# A nanobody against a SiaC family protein

The starting design is a 113-residue nanobody with no reliably predicted position on its target, a SiaC family regulatory phosphoprotein domain-containing protein from Verrucomicrobiota. Every structure and effect described here is computed, not measured.

Target: MSPLEIPATDYTPHVFEDSKTGVIWFKGEAYPENASAYFQPIMEWMRSRIGEKQPLKLAFSLDYLNTSSTKALLDLLALLEAYHQQGGKVSVIWYYQSDLEVMKETGEELLHDFSLPRLLEPLGRLT

Starting nanobody: QVQLQESGGGLVQPGGSLRLSCAASGTDGGIYNMGWYRQAPGKERELVASISFLGSLKYAESVEGRFTISRDNVKNTLYLQMNSLKPEDTAMYYCRDRIFKSWGQGTQVTVSS

In silico complex, binder last:
């Protein structure tokens, strides 16, 4: 399976696998016009790794999510939750800028109903 | 971004029923982690019922067995079916989108003889 690498655009995050750590990053903002189409190759890549029974370590550093990207992210988290329930190794780190409390609260709410291991971490200091 | 409009409140006798609706707009992805809250005069706003993305339901102990929350993502509408209403249920009822932290303006429910 090829490494995941989707460059950022003005409306979509940089999504990539860090080759040194194996962490899959989502960095930036997510408000594509067609979120389902944008996230589809990401979902397919994840399903392939799940079929290979690979560990999945995800890190999110998102500054904004529109409603359709939020839906797609919930679908991704549900996929990871199902893997976790079957004994798969899954973890999520939700990074947030310390001056963007709304993004901390968003991460808390998105993860609220899932049992997969998670951590919410501030990234910086208020200026 | 998400805007919420409640309806369906009114005056009803004890033992009666009402169905509250909450129409969501400003969303192209739907509604998911939603809740109904209520506030009686002089009291703090309290959670009445919530529904999560995966469909998990939570009810305040005082309404369990009498109230039912549901969600229709074709219509982007949250519902609260309220049965066996009691005077204690009198309050302003608010819809909330818990992800985007939006509130509706509220709809009044009054249970009185």
């Amino acid at each position: 399976m090829s490494p995941l690498e989707i460059p950022a655009t003005d409306y979509t995050p940089h999504v990539f696998e860090d080759s040194k750590t194996g962490v899959i990053w989502f960095k930036g903002e997510a408000y594509p016009e067609n979120a389902s189409a944008y996230f589809q190759p990401i979902m397919e890549w994840m399903r392939s790794r799940i079929g290979e029974k690979q560990p999945l370590k995800l890190a999110f550093s998102l500054d904004y999510l529109n409603t359709s990207s939020t839906k797609a992210l919930l679908d991704l988290l549900a996929l990871l939750e199902a893997y976790h329930q079957q004994g798969g190794k899954v973890s999520v780190i939700w990074y947030y800028q310390s001056d963007l409390e709304v993004m901390k609260e968003t991460g808390e709410e998105l993860l609220h109903d899932f049992s997969l291991p998670r951590l919410l971490e501030p990234l910086g200091r208020l200026t | 971004q998400v805007q919420l409009q409640e309806s369906g409140g009114g005056l009803v006798q004890p033992g009666g029923s009402l169905r509250l609706s909450c129409a969501a707009s400003g969303t192209d992805g739907g509604i998911y982690n939603m809740g109904w809250y209520r506030q009686a005069p002089g009291k703090e706003r309290e959670l009445v019922a919530s529904i999560s993305f995966l469909g998990s339901l939570k009810y305040a102990e005082s309404v369990e067995g009498r109230f039912t929350i549901s969600r229709d993502n074709v219509k982007n509408t949250l519902y609260l079916q309220m049965n066996s209403l009691k005077p204690e249920d009198t309050a302003m009822y608010y819809c909330r989108d818990r992800i985007f932290k939006s509130w509706g303006q509220g709809t009044q429910v009054t249970v009185s003889s």

Numbering is sequential along each chain, without antibody-specific conventions. All edits are to the binder, and each variant is compared with the current lead, the best design so far.

## The three CDR loops

Problem: Were the binder to carry p.Ser52Arg + p.Phe53Tyr in CDR2 + p.Arg98Leu in CDR3, none with established contacts, how would it fare?

Solution: Likely far better, and it becomes the current lead. Arg52 forms a salt bridge with target Glu109, hydrogen-bonds to His112 and touches Asp113. Tyr53 lies against target Leu74 and Ala78 and hydrogen-bonds to Asp75, while Leu98 touches Glu109. Arginine and a hydroxyl plausibly suit this acidic surface, though no single edit can be credited.

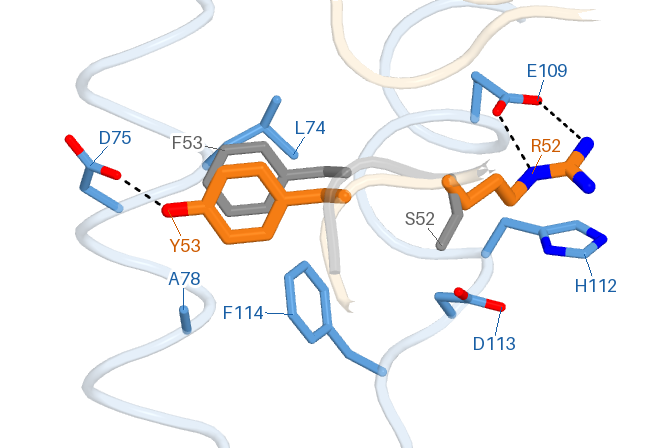
Binder edits p.Ser52Arg + p.Phe53Tyr near target Asp75 and Glu109, with old side chains gray, new ones orange and target residues blue. Each close-up shows one of several predicted models, with close polar atoms joined by dashes; the text counts only contacts that most of the models share.

Problem: Binder Tyr32 (CDR1) touches target Lys71 and Leu74; Tyr53 meets Leu74, Asp75 and Ala78; Ile99 (CDR3) meets Thr70, Glu109 and Leu110. Keep or toss p.Tyr32Phe + p.Tyr53Trp + p.Ile99Arg?

Solution: Toss; predicted binding worsens sharply, and no reliable pose remains. Losing Tyr53's hydroxyl or putting a charge beside target Leu110 could be responsible.

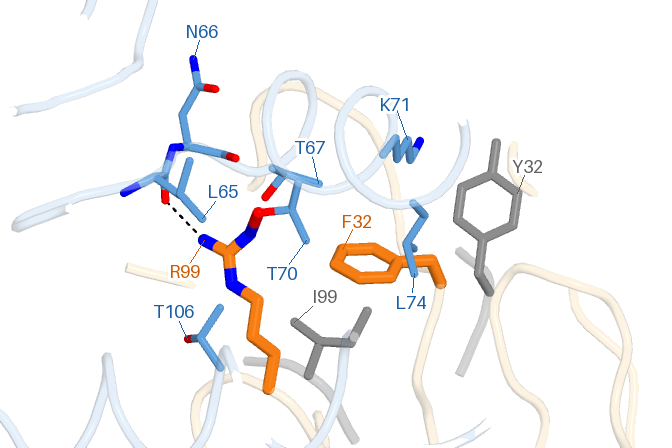
Edits p.Tyr32Phe + p.Ile99Arg near target Thr70, Lys71 and Leu74.

## CDR3 and CDR1 around target Thr67

Problem: Binder Phe100 (CDR3) rests against target Thr67 and Thr70. What verdict would you give p.Phe100Tyr?

Solution: Very unfavourable; predicted binding falls steeply. Tyr100 still touches Thr67 and adds a hydrogen bond to Thr70, so the contacts do not explain the loss.

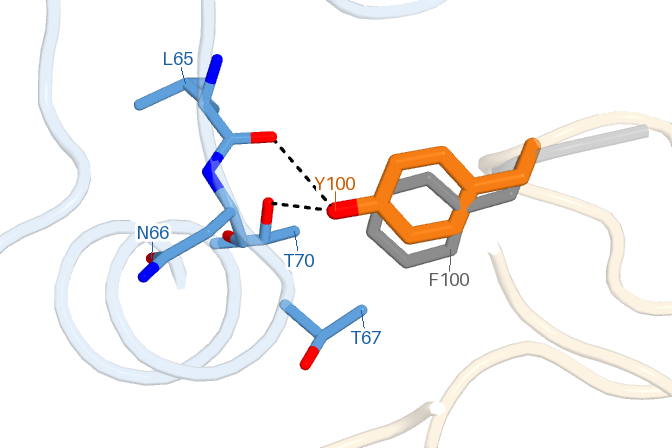
Edit p.Phe100Tyr beside target Thr67 and Thr70.

Problem: Binder Thr27 (CDR1) touches target Thr67, and Ile99 sits against Thr70, Glu109 and Leu110. Is the p.Thr27Tyr + p.Ile99Tyr variant a stronger binder?

Solution: No, it is predicted to be much weaker, with no settled pose. An aromatic ring may be too bulky for Ile99's place between the target helices, although neither edit is isolated.

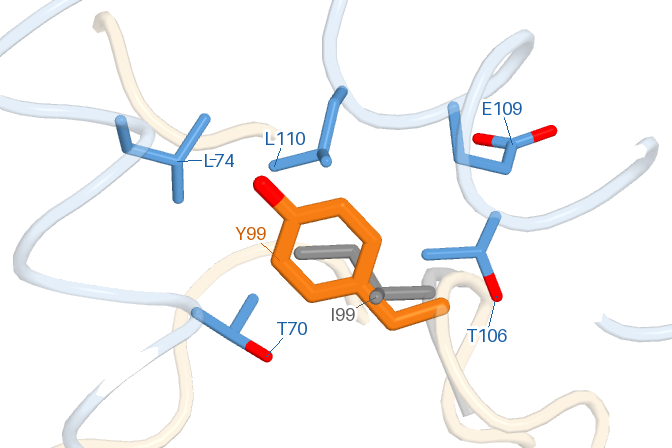
Edit p.Ile99Tyr near target Thr70, Glu109 and Leu110.

Problem: Binder Thr27 and Phe100 both touch target Thr67, and Phe100 also reaches Thr70. Say whether p.Thr27Tyr + p.Phe100Asn raises binding.

Solution: It does in the model, and both edits join the current lead. Tyr27 touches Thr67, which Asn100 only grazes. Binder Lys101 gains contact with target Glu105, while binder Asp28 loses target Ser68. These shifts do not clearly explain the gain, but Tyr27's acceptance points to Tyr99 as the previous variant's problem.

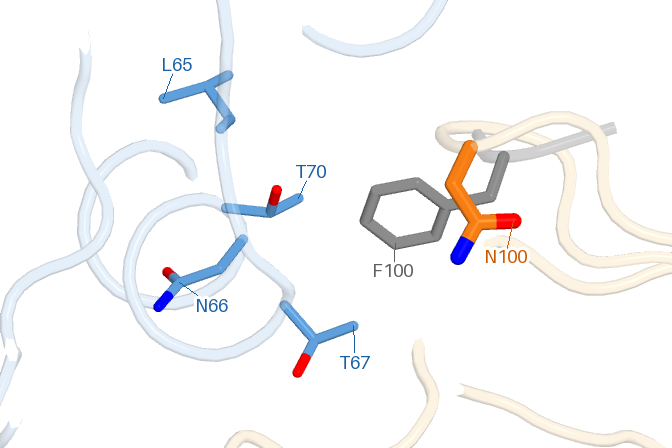
Edit p.Phe100Asn near target Thr67 and Thr70.

Problem: Binder Gly29 (CDR1) brushes target Thr67, Ser68 and Lys71; Tyr32 touches Lys71 and Leu74; Leu98 touches Glu109. How would p.Gly29Lys + p.Tyr32Leu + p.Leu98Ile fare?

Solution: Likely far worse, with no dependable pose. Lys29 might crowd the helix or repel target Lys71, but any of the three edits could contribute.

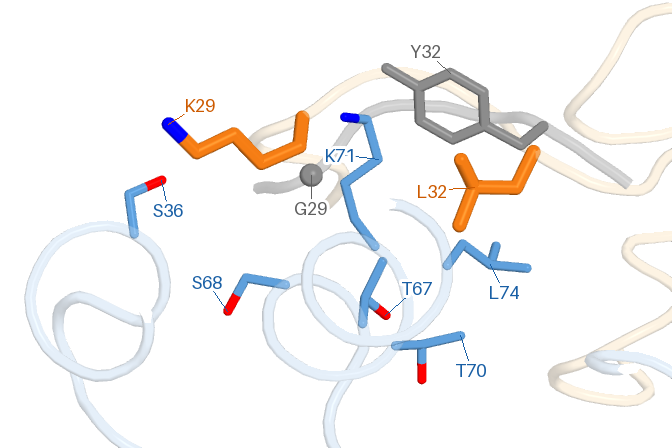
Edits p.Gly29Lys + p.Tyr32Leu near target Thr67, Lys71 and Leu74.

## CDR2 and the acidic patch

Problem: Binder Ser56 (CDR2) hydrogen-bonds to target Asp113, in a loop. Keep or toss p.Ser56Asn?

Solution: Keep; predicted binding improves, and the current lead takes the edit. Asn56 retains the hydrogen bond and also packs against Asp113. Its larger amide probably covers more surface while still donating to the carboxylate.

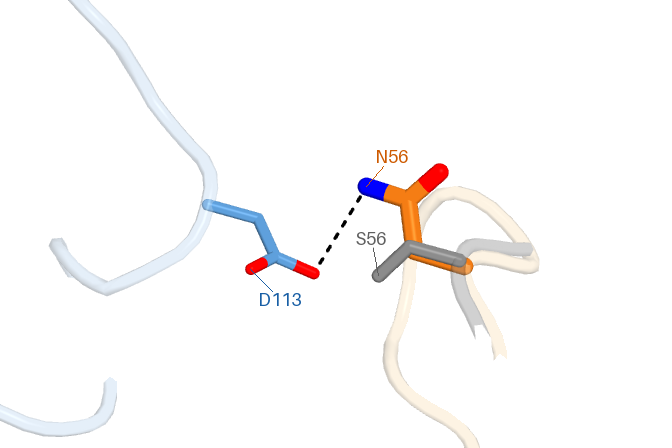
Edit p.Ser56Asn beside target Asp113.

Problem: Binder Arg52 pairs with target Glu109 and touches His112 and Asp113; Tyr53 meets Leu74, Asp75 and Ala78; Asn56 bonds to Asp113. What is your verdict on p.Arg52His + p.Tyr53Thr + p.Asn56Asp?

Solution: Strongly unfavourable; predicted binding drops and the pose becomes uncertain. Together, the edits remove a positive charge and a ring and put an acid beside target Asp113, all plausibly costly.

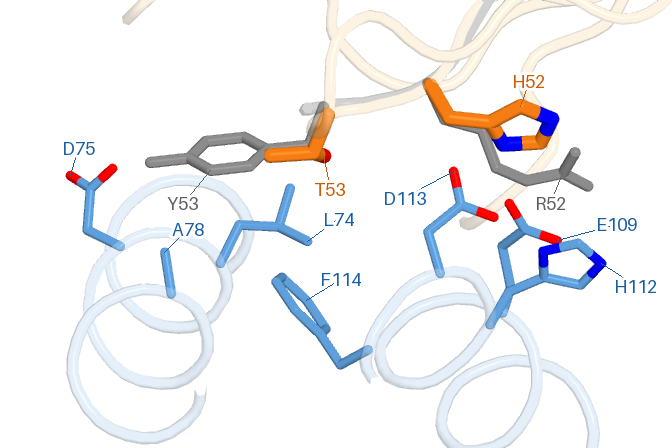
Edits p.Arg52His + p.Tyr53Thr, overlaid on the current lead's pose near target Asp75 and Glu109.

Problem: Binder Tyr32 touches target Lys71 and Leu74, Leu54 (CDR2) touches Asp113 and Phe114, and Lys101 (CDR3) touches Glu105. Is p.Tyr32Leu + p.Leu54Gly + p.Lys101Gly a stronger binder?

Solution: Yes, it is predicted to be stronger and becomes the current lead. Leu32 fits against target Thr70, Lys71 and Leu74, while neither glycine makes lasting contact. Binder Asp28 regains its hydrogen bond to target Ser68, and Tyr53 reaches Lys71. Smaller side chains may let the loops settle closer, though the credit cannot be divided.

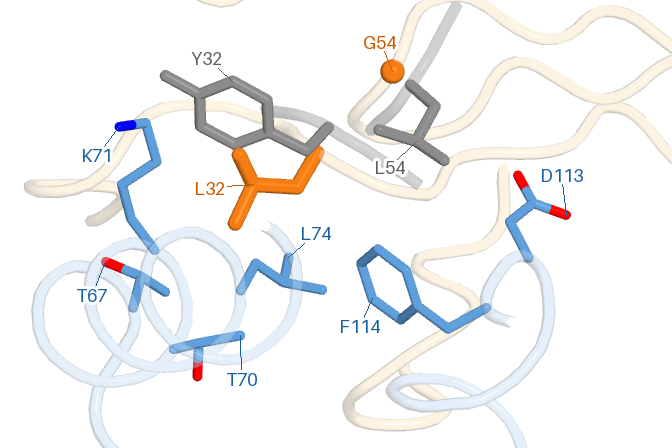
Edits p.Tyr32Leu + p.Leu54Gly near target Thr70, Leu74, Asp113 and Phe114.

Problem: Binder Leu98 lies against target Glu109. Say whether p.Leu98Ile alone raises binding.

Solution: It doesn't; it lowers predicted binding greatly. Ile98 still touches Glu109, and binder Arg52 gains a salt bridge with target Asp113. However, binder Asn33 stops packing against Glu109 and Asn56 loses Asp113. Branching nearer the backbone may displace these neighbours, which could also have hurt the earlier Ile98 variant.

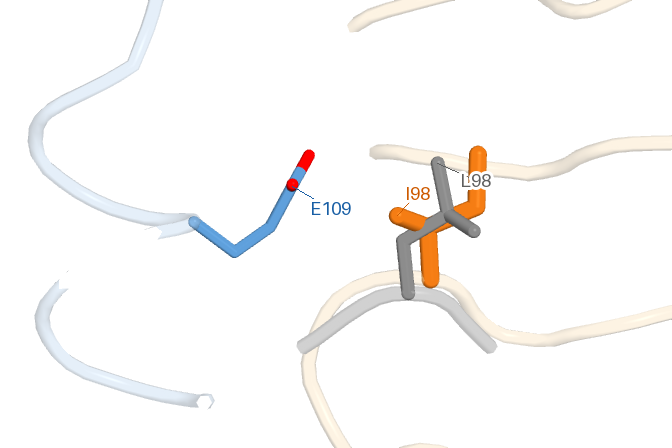
Edit p.Leu98Ile beside target Glu109.

## The helix from target Thr67 to Ala78

Problem: Binder Leu32 sits against target Thr70, Lys71 and Leu74. Were it to carry p.Leu32Lys, how would the binder fare?

Solution: Likely far worse, with no reliable placement. Lysine probably brings an unwelcome charge next to target Lys71 and nonpolar Leu74.

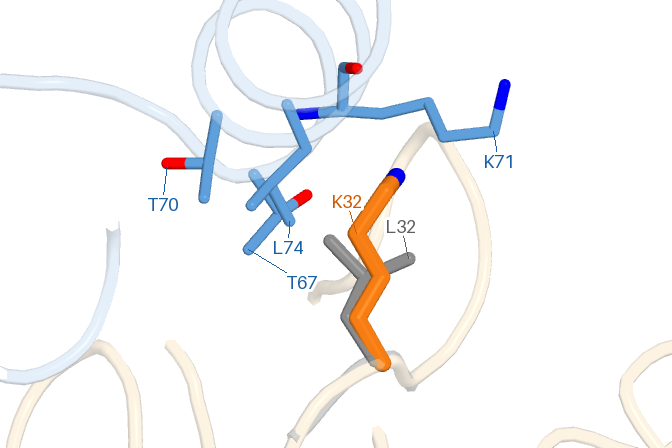
Edit p.Leu32Lys, overlaid on the current lead's pose near target Lys71 and Leu74.

Problem: Binder Gly29 and Ile99 make backbone hydrogen bonds to target Thr67 and Thr106, respectively. Ile99 also touches Thr70, Glu109 and Leu110, while Tyr53 spans Lys71 to Ala78. Keep or toss p.Gly29Val + p.Tyr53Gly + p.Ile99Val?

Solution: Toss; predicted binding is much poorer and no clear pose emerges. Removing Tyr53's side chain is a likely cause, though Val29 may strain its loop and Val99 fills less space.

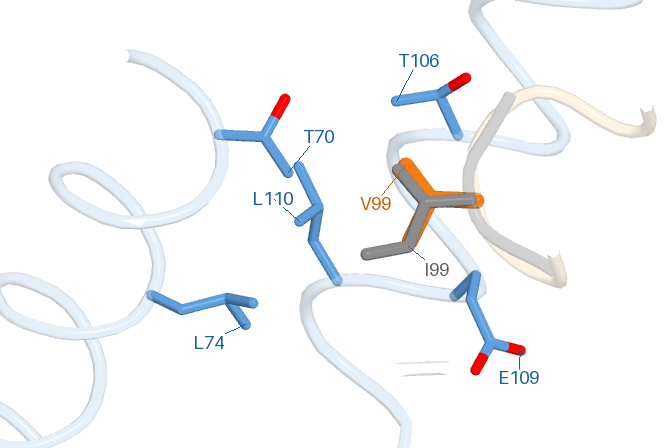
Edit p.Ile99Val, overlaid on the current lead's pose near target Thr70, Thr106 and Leu110.

Problem: Binder Tyr27 rests on target Thr67, and Asn100 skims Val102 and Thr106. What verdict does p.Tyr27Asp + p.Asn100Gln earn?

Solution: Very unfavourable; modelled binding falls far. Asp27 hydrogen-bonds to target Thr67's side chain and backbone, Leu32 gains contact with Thr67, and Gln100 merely grazes it. Binder Asp28 and Gly29 lose their hydrogen bonds to Thr67, suggesting that Asp27 displaces a better arrangement, although Gln100 may contribute.

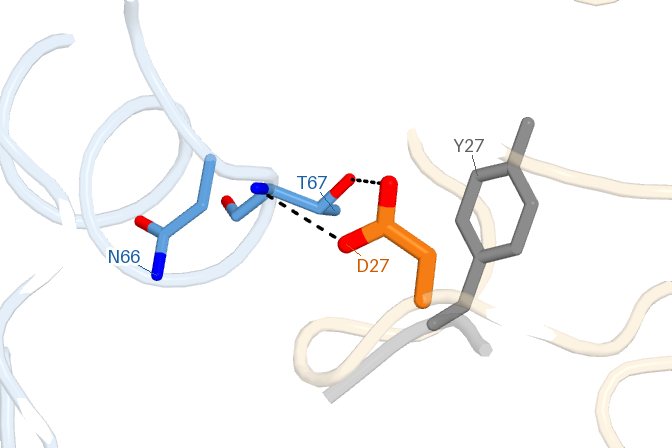
Edit p.Tyr27Asp beside target Asn66 and Thr67.

Problem: Binder Asn33 (CDR1) hydrogen-bonds to target Glu109, Arg52 binds Glu109 and His112, and Tyr53 bonds to Asp75. Is p.Asn33Gln + p.Arg52Ala + p.Tyr53Trp a stronger binder?

Solution: No, it is predicted to be far weaker and lacks a definite pose. Altering two partners of Glu109 while removing the hydroxyl facing Asp75 probably weakens the hold on both helices.

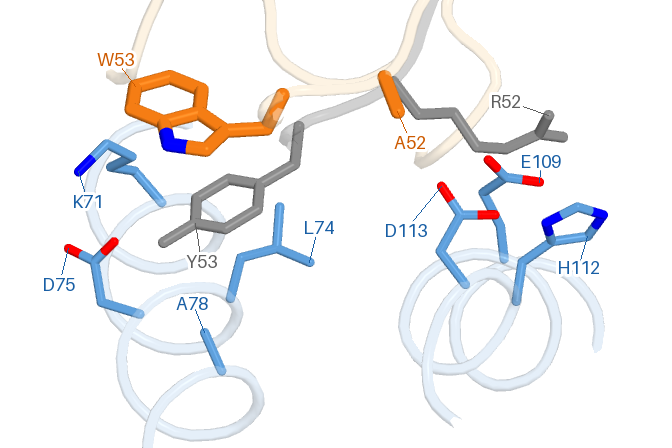
Edits p.Arg52Ala + p.Tyr53Trp, overlaid on the current lead's pose near target Asp75 and Glu109.

Problem: Binder Leu32 and Tyr53 both touch target Lys71 and Leu74, and Tyr53 bonds to Asp75. Say whether p.Leu32Ser + p.Tyr53Ile raises binding.

Solution: It doesn't; predicted binding falls steeply and the placement is unresolved. Serine offers little nonpolar surface and isoleucine's side chain cannot hydrogen-bond, so either could be responsible.

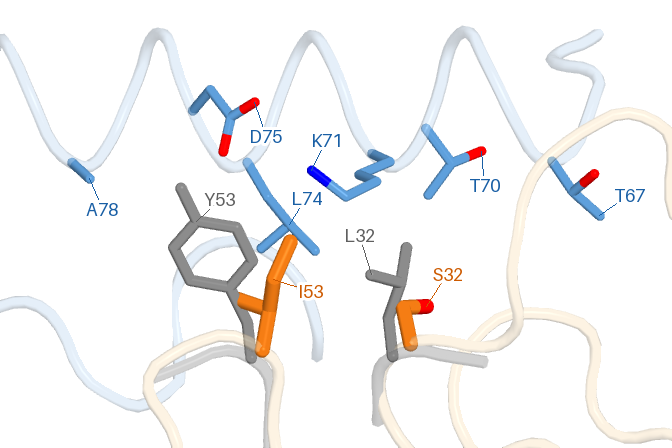
Edits p.Leu32Ser + p.Tyr53Ile near target Lys71, Leu74 and Asp75.

Problem: Binder Leu32 contacts target Thr70, Lys71 and Leu74. How would p.Leu32Met fare?

Solution: Likely on par, so the current lead stays. Met32 keeps Lys71 and Leu74 but loses Thr70, and binder Tyr53 loses Lys71. A similarly sized nonpolar side chain appears sufficient.

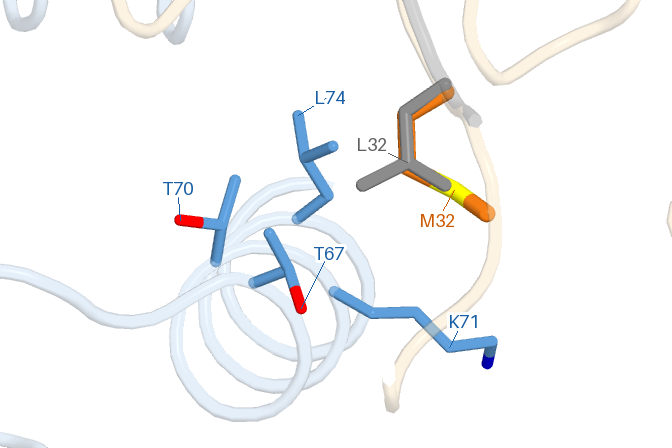
Edit p.Leu32Met near target Thr70, Lys71 and Leu74.

Problem: Binder Tyr27 lies against target Thr67. Keep or toss p.Tyr27Phe?

Solution: Toss; predicted binding worsens. Phe27 still touches Thr67, but binder Asp28 loses its hydrogen bond and packing with target Ser68. Tyrosine's hydroxyl may help position CDR1 indirectly.

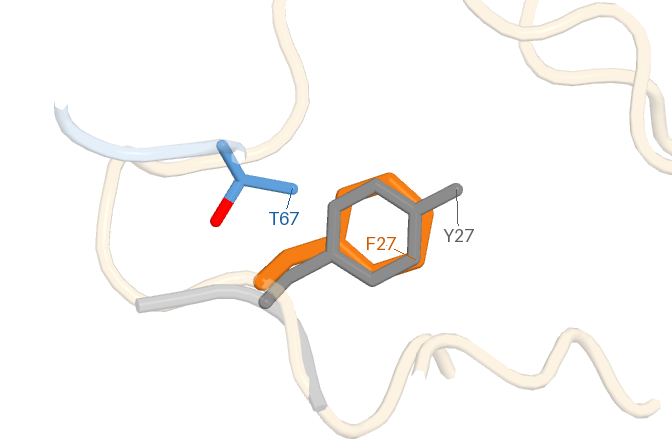
Edit p.Tyr27Phe beside target Thr67.

## The whole interface

The best design carries p.Thr27Tyr + p.Tyr32Leu + p.Ser52Arg + p.Phe53Tyr + p.Leu54Gly + p.Ser56Asn + p.Arg98Leu + p.Phe100Asn + p.Lys101Gly. It is predicted to bind far better than the start, with a confidently modelled interface.

Final nanobody: QVQLQESGGGLVQPGGSLRLSCAASGYDGGILNMGWYRQAPGKERELVASIRYGGNLKYAESVEGRFTISRDNVKNTLYLQMNSLKPEDTAMYYCRDLINGSWGQGTQVTVSS

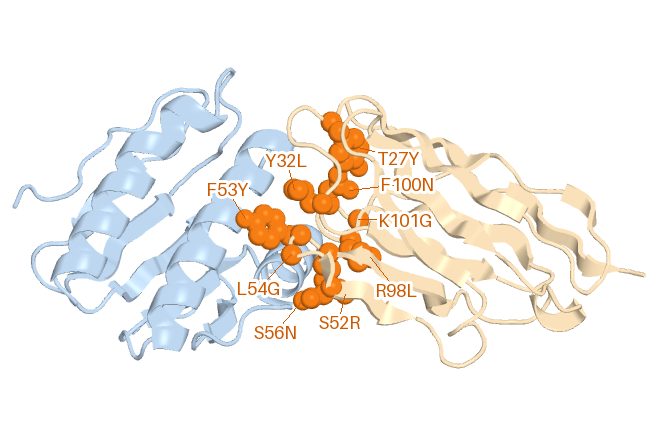
The final complex, with the target pale blue, the binder pale orange and side chains that differ from the start as orange spheres.

Along the target's Thr67 to Ala78 helix, the predictions favor tyrosine at binder position 27, with Asp28 and Gly29 hydrogen-bonding to the helix's start. They favor leucine or methionine at 32 against target Leu74, and tyrosine at 53 reaching target Asp75.

At the target's acidic Glu109 and Asp113, they favor hydrogen-bond donors and positive charge: binder Asn33, Arg52 and Asn56. Nonpolar binder Leu98 and Ile99 complete the packing against target Glu109 and Leu110. Binder positions 54, 100 and 101 seem to need little direct contact.

The predictions argue against binder Lys32, Ile98, Tyr100 and Phe27, each tested alone. Replacing binder Gly29, Arg52, Tyr53 or Ile99 also fares badly, though only combinations were tried. A new hydrogen bond or salt bridge is no assurance of a predicted gain, especially when neighbouring contacts are lost.